User: A methionine sits in a loop at this site on the target, a bacterial TrmH family RNA methyltransferase.

Target sequence: MEIVVVLDQLRSMYNVGSFFRTCDGAGVRELILTGYTATPPRKEISKTALSAEEHVPWRHFETIVEAMHHLRAEGYLLVAVEKNDASMDLRTFLPTLTKESRVACIFGNEKEGVHAEALALADAVVHLPMLGHKDSLNVAVSGGAFLYALRLA

Starting binder, a helical minibinder: DEAAARAQRRVFRAAGIEASREDRRRLFRVMGRFIARLVRRRTPPLEAARRIHREARRQVARFGIDASEAGVRYLGRVAFRKYAEEYAEAMRQ

The predicted pose of the binder on its target:
């Protein structure tokens, strides 16, 4: 399974660094940074990435729409990681995937989530089941949980 | 039956699409059959997504339903969720 991660304008460089580290650990093919999302080199990124930004291929696109069009053309299923009234539970999504699957996972802004233009282009919307009292996780924590669930399925 | 009609109406309302009860029922029936075929054939998710979104657009147009691009895409995502649900169920059996 080939996995690409797309960040829809993350505000925190520490979250960007955490995604680099998670992408390295989960064997993600590429980390795509969009819009105002900070790119290496930055000391704040390095603090949480712990050199993972030197091993994980990455590139920047000015817009999420441009990035998503490129990934669709490369044969990726475009999946927004978000909870809304059209989303499905990750446990429902996982059985559709095979070793030959190519999945681009879009994670959203810390405050605004995945932006409307990205949701409109997504093929599917998938959420992590929240089994306790909290209704959401930090985006980088969600990234770790989601990506390892895909890798280890 | 009555629960199905309410669920269909909720989906169309969330999509921002006005349609008669009969048109909603017909769209769901046609899309349901289309989805079942994709699951039966074990159509891979990327191909399934492409076909489902294209089919939703085609059927909305065929029934003369006035819908925004965003509304049609919303119907496509709901339909893909149904595909994934049926696929997952089939794999458990």
């Amino acid at each position: 399974m080939e996995i690409v991660v797309v960040l829809d304008q993350l505000r925190s460089m520490y979250n960007v660094g955490s995604f680099f580290r998670t992408c390295d650990g989960a064997g993600v093919r590429e980390l795509i940074l969009t819009g105002y999302t900070a790119t290496p080199p930055r000391k704040e990124i390095s603090k949480t990435a712990l050199s993972a930004e030197e091993h994980v291929p990455w590139r920047h696109f000015e817009t999420i729409v441009e990035a998503m069009h490129h990934l669709r053309a490369e044969g990726y299923l475009l999946v927004a990681v978000e909870k809304n009234d059209a989303s499905m539970d990750l446990r429902t999504f996982l059985p559709t995937l095979t070793k030959e699957s190519r999945v681009a996972c879009i994670f959203g802004n810390e405050k605004e989530g995945v932006h409307a233009e990205a949701l409109a282009l997504a093929d599917a919307v998938v959420h992590l089941p929240m089994l306790g009292h909290k209704d959401s996780l930090n985006v980088a924590v969600s990234g770790g949980a989601f990506l390892y669930a895909l890798r280890l399925a | 039956d009555e629960a199905a009609a309410r669920a269909q109406r909720r989906v169309f309302r969330a999509a921002g699409i006005e349609a008669s009860r009969e048109d909603r029922r017909r769209l769901f029936r046609v899309m349901g059959r289309f989805i079942a075929r994709l699951v039966r054939r074990r159509t891979p998710p990327l191909e399934a997504a492409r076909r489902i979104h294209r089919e939703a657009r085609r059927q909305v147009a065929r029934f003369g339903i006035d819908a925004s691009e965003a509304g049609v895409r919303y119907l496509g995502r709901v339909a893909f969720r149904k595909y994934a649900e049926e696929y997952a169920e089939a794999m458990r059996q």

Reply: That is target M88, which meets the binder's fourth helix. All structures and binding verdicts here come from computation, not experiment. Each candidate is compared with the parent, the best design so far.

User: Does R to Q at position 81 make the binder stickier?

Reply: No, it is predicted to be far less sticky. In helix 4, R81 hydrogen-bonds to the backbone of target D85 and S87 and lies against A86 and M88. Glutamine keeps only M88, probably lacking the reach to grip this loop.

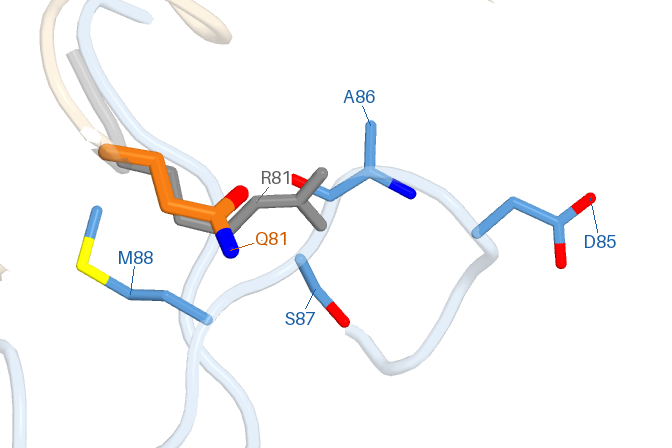
R to Q at position 81 beside target D85 to M88, with the old side chain gray, the new orange and target residues blue. The close-ups each come from a single predicted structure, whose polar contacts are dashed; a bond that most other predictions lack is treated as absent in the text.

User: Evaluate R to K at position 73: better, worse or equivalent?

Reply: A worse predicted binder. R73, also in helix 4, hydrogen-bonds to the backbone of target A120, L121 and A122. Lysine retains only A120, suggesting that arginine's branched hydrogen-bonding tip matters beyond its charge.

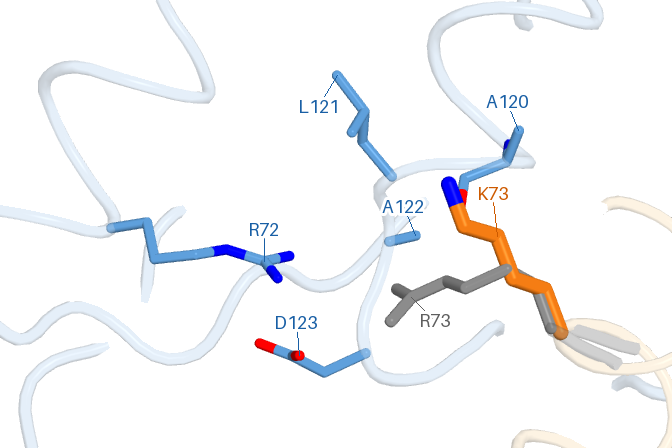
R to K at position 73, with target R72 and A120 to D123.

User: Should I expect Y to T at position 87 to boost binding?

Reply: Yes, a boost is predicted, and this becomes the parent. Tyrosine rests on target P95 and T96. Threonine keeps T96, while binder M91 picks up P95. A smaller residue may let helix 4 settle more comfortably.

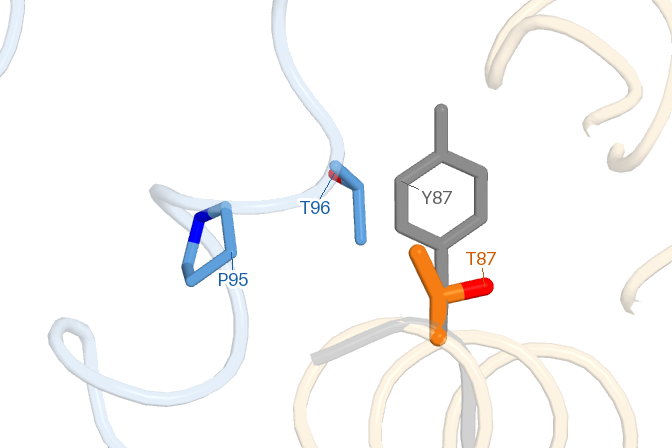
Y to T at position 87, with target P95 and T96.

User: Claim: Y to R at position 74 improves on the parent. Agree?

Reply: Disagree; predicted binding is weaker. Tyrosine's packing on target A86 gives way to a salt bridge with D85, and binder R77 gains contact with A124. An exposed charge pair may not repay the lost packing.

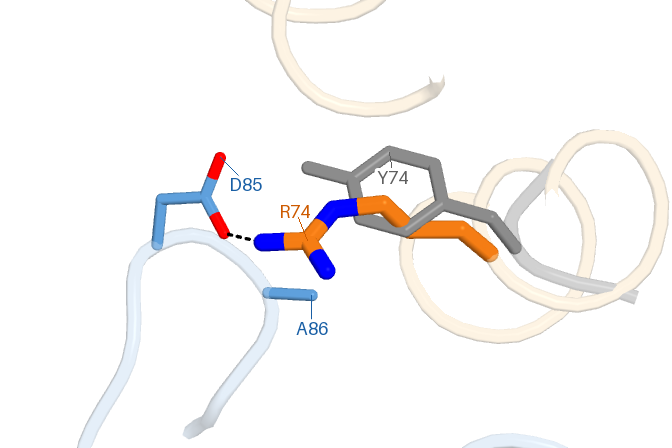
Y to R at position 74, with target D85 and A86.

User: Imagine H to R at position 53. How does affinity compare?

Reply: Predicted affinity is comparable, so the parent stays. This helix 3 position trades a hydrogen bond to target D123's backbone for a salt bridge with D123. However, it nears the positive target R72, and binder R73 loses its backbone bonds, so the effects may cancel.

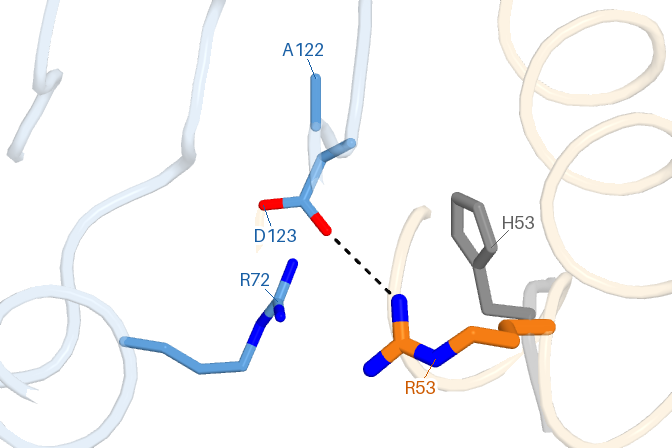
H to R at position 53, with target R72, A122 and D123.

User: Does Y to F at position 83 make it stickier?

Reply: No, about equally sticky in the prediction. Tyrosine leans on target T96, whereas phenylalanine only grazes it. The hydroxyl appears dispensable.

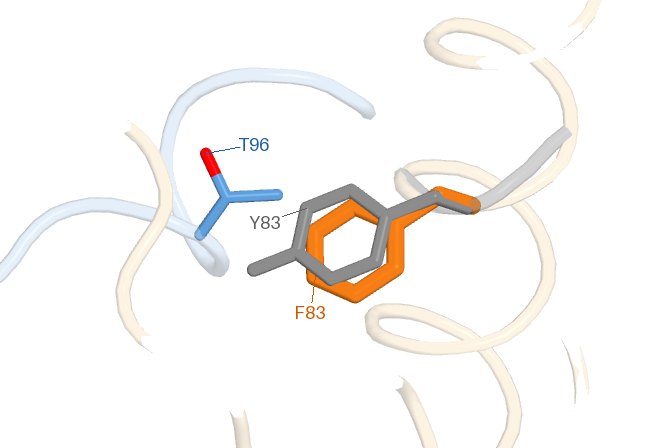
Y to F at position 83, with target T96.

User: How do you rate M to V at position 91?

Reply: Equivalent, as modelled. Near the end of helix 4, the shorter valine gives up most of methionine's contact with target P95. That contact therefore seems unlikely to explain the earlier gain from T87.

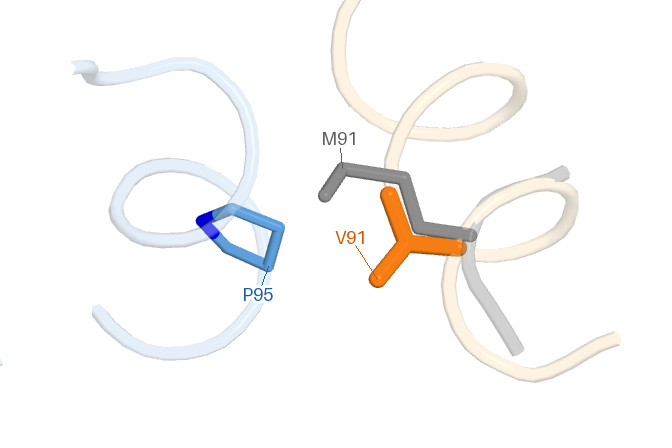
M to V at position 91, with target P95.

User: Should I expect a boost from A to F at position 49, R to F at 73 and R to K at 81?

Reply: No, expect a steep decline, with no reliable docking predicted. The substitutions put bulk where A49 meets target D123, remove R73's backbone bonds and its salt bridge to D123 in this parent, and shorten R81. Their shares cannot be separated.

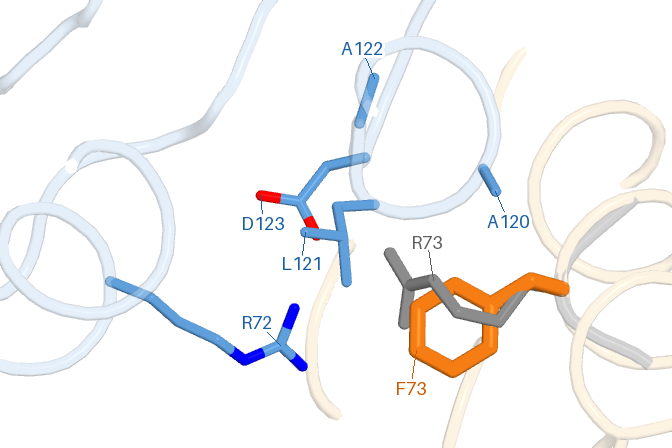
R to F at position 73, overlaid on the parent's pose, with target R72 and A120 to D123.

User: Claim: R to A at position 77 binds better. Agree?

Reply: Disagree; it is computed to bind worse. R77 hydrogen-bonds to the backbone of target L119 and A120 and lies against A122 and D123. Alanine only brushes the surface, and binder Y83 loses T96. A polar side chain with some reach seems useful here.

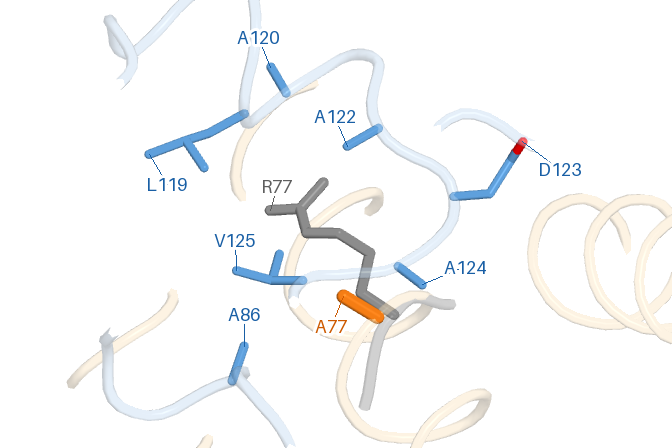
R to A at position 77, with target residues including L119, A120, A122 and D123.

User: Imagine Y to R at position 74, R to Q at 77 and V to F at 78. How does affinity compare?

Reply: Predicted affinity is higher, and all three enter the parent. Q77 hydrogen-bonds to the backbone of target L119 and A122 and contacts V125. F78 covers D85 as well as A86, which valine already met, while R74 makes only glancing contact. Binder A14 gains D85 and F80 gains F93, though R50 loses its bond to target R72. Since R74 alone was unfavorable, the other substitutions plausibly supply the gain, but neither is isolated.

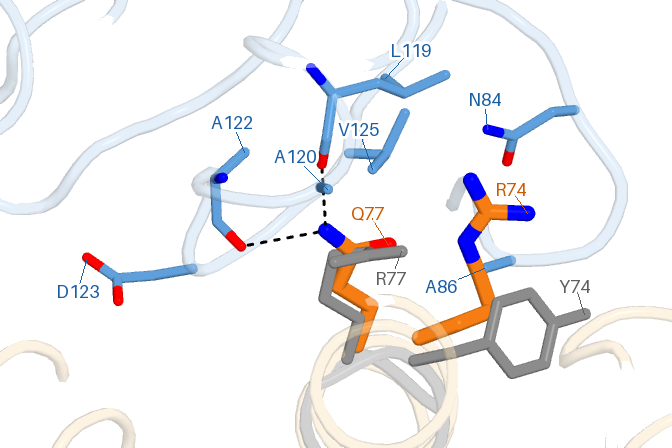
R to Q at position 77 and Y to R at 74, with target residues including A86, L119, A122 and V125.

User: Does M to V at position 91 make this parent stickier?

Reply: No, predicted stickiness is about the same. Valine again loosens the contact with target P95, apparently at little cost, and M91 stays.

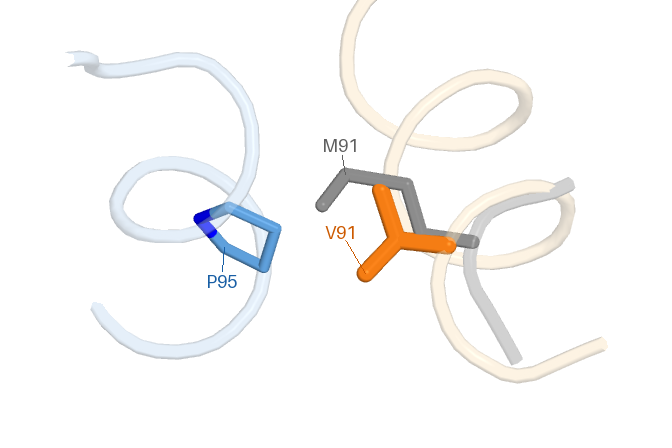
M to V at position 91, beside target P95.

User: Evaluate R to W at position 81.

Reply: A worse predicted binder. Tryptophan lies across target A86, S87 and M88 but loses the backbone bonds to D85 and S87. Its broad ring may compensate partly, yet as with glutamine, packing does not seem to replace them.

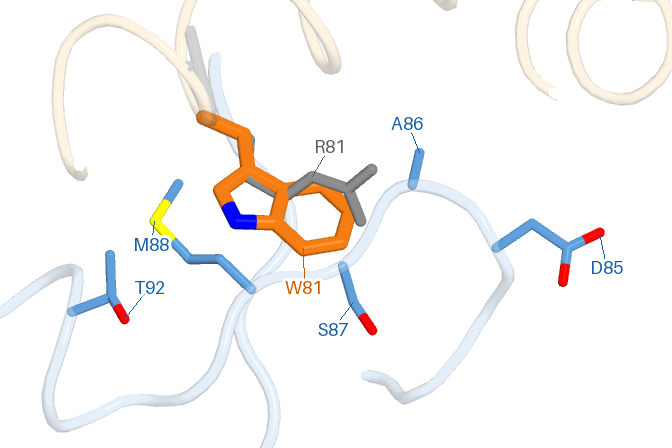
R to W at position 81, with target D85 to M88 and T92.

User: Should I expect a boost from A to L at position 49, F to A at 80 and Y to F at 83?

Reply: No, a large decline is predicted. L49 adds contact with target L77, but A80 gives up phenylalanine's packing against M88, F93 and A124, and F83 slips off T96. F83 was neutral earlier, so the emptied hydrophobic patch is a likely cause, although L49 may contribute.

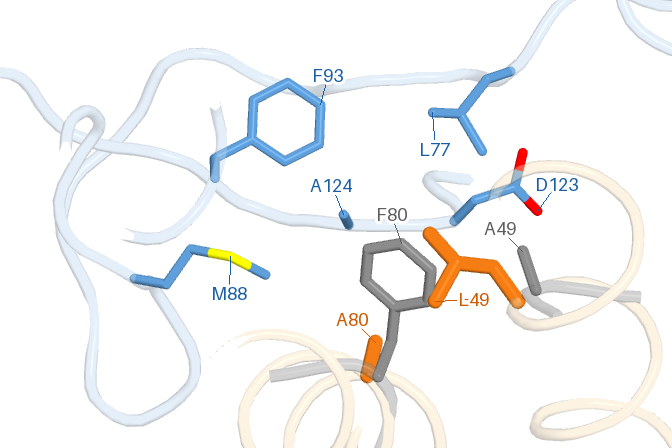
F to A at position 80 and A to L at 49, with target L77, M88, F93, D123 and A124.

User: Claim: R to Q at position 50, R to E at 73 and R to W at 81 improve binding. Agree?

Reply: Disagree; modelled binding is far worse, and the binder docks differently. Q50 meets target L131, E73 meets N138 and V141, and W81 meets S18, R21 and T22. Losing the backbone bonds of both R73 and R81 plausibly unseats it.

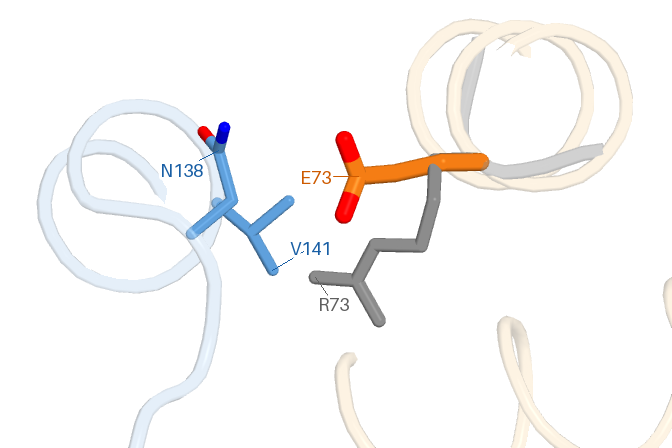
R to E at position 73, with the parent overlaid on the candidate's pose, near target N138 and V141.

User: Imagine Q to Y at position 77, R to Y at 81 and T to H at 87. How does affinity compare?

Reply: Predicted affinity is much lower, with no trustworthy placement. Rings replace the side chains that bond to the target backbone around L119 and D85, and bulk returns beside T96. No single substitution can be blamed.

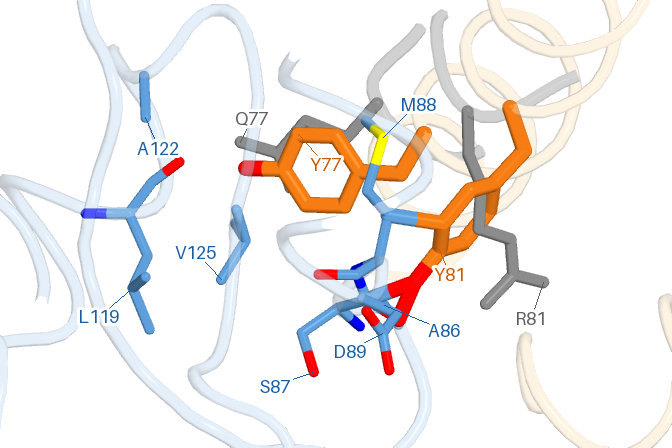
Q to Y at position 77 and R to Y at 81, with target residues including A86, M88, L119 and A122.

User: Do A to M at position 14, P to T at 45 and F to N at 80 make it stickier?

Reply: No, far less sticky by prediction. M14, in helix 1, keeps target D85, and T45, in helix 3, adds a bond to T96's backbone. But polar N80 scarcely reaches M88 and A124 and loses F93, while binder R73 loses its bonds to L121, A122 and D123. Removing the ring again looks costly, though it is not isolated.

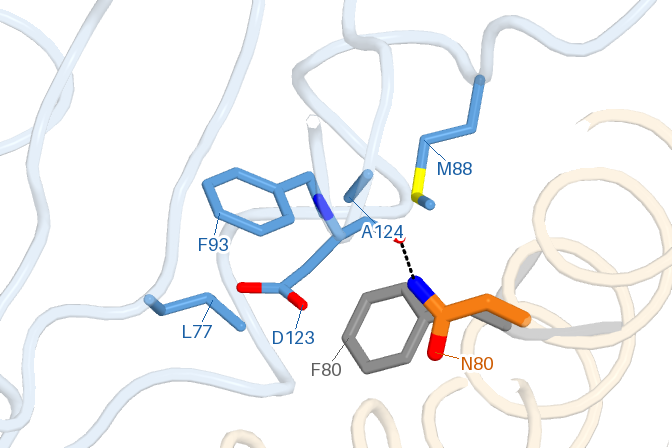
F to N at position 80, with target L77, M88, F93, D123 and A124.

User: Evaluate R to W at position 73, A to L at 84 and E to Q at 85.

Reply: A much worse predicted binder. L84 extends from target M88 to F93 and T96, but Q85 loosens from T92. W73 keeps only the A120 backbone bond and loses the salt bridge, while binder A49 and H53 lose D123. Disruption around D123 may outweigh the added packing.

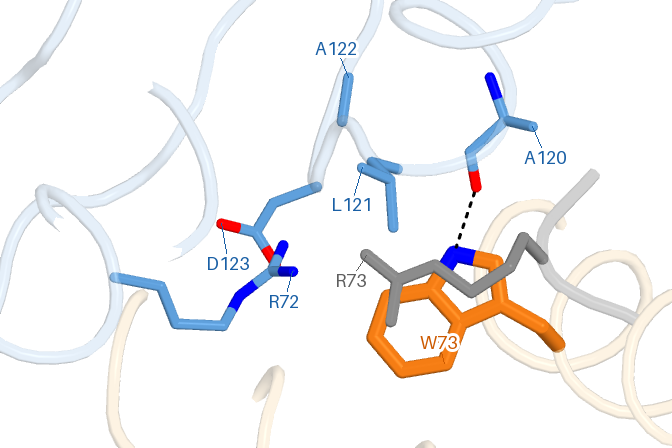
R to W at position 73, with target R72 and A120 to D123.

User: Should I expect A to E at position 49 to boost binding?

Reply: No, a sharp decline is predicted, with no dependable binding arrangement. Alanine fits against target D123, where glutamate probably brings both crowding and charge repulsion.

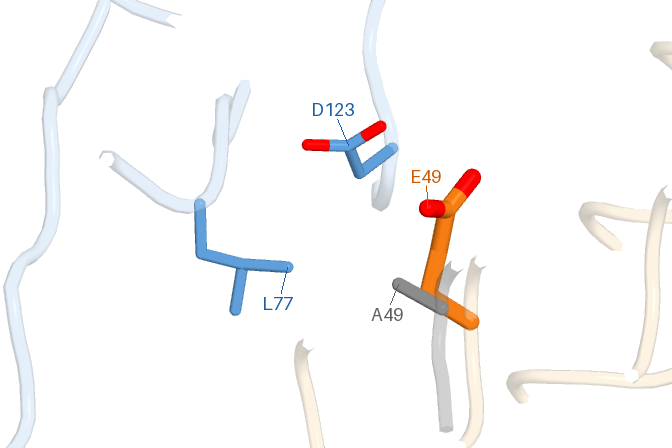
A to E at position 49, with target L77 and D123.

User: Which design is best overall, and what does this target want?

Reply: The best carries R74, Q77, F78 and T87, and is confidently modelled, with far better predicted binding than the start.

Final sequence: DEAAARAQRRVFRAAGIEASREDRRRLFRVMGRFIARLVRRRTPPLEAARRIHREARRQVARFGIDASEAGVRRLGQFAFRKYAEETAEAMRQ

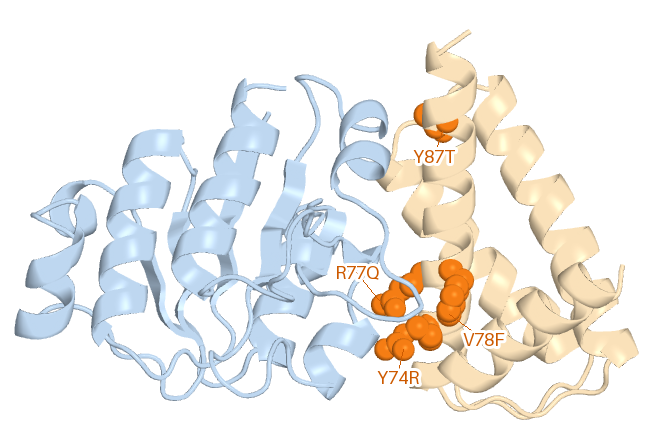
The final complex, with the target pale blue, the binder pale orange and substituted side chains as orange spheres.

The predictions favor arginines at binder positions 73 and 81, bonding to the target backbone at A120 to A122 and at D85 and S87. They favor a hydrogen-bonding residue at 77 and threonine over tyrosine at 87. On evidence from combined substitutions, they also favor phenylalanine at 80 against M88, F93 and A124, and possibly at 78. Positions 53, 83 and 91 tolerate the changes tried. They disfavor replacing either key arginine, shrinking 77 to alanine, stripping the ring from 80, and placing an acid at 49, where a small neutral residue suits target D123.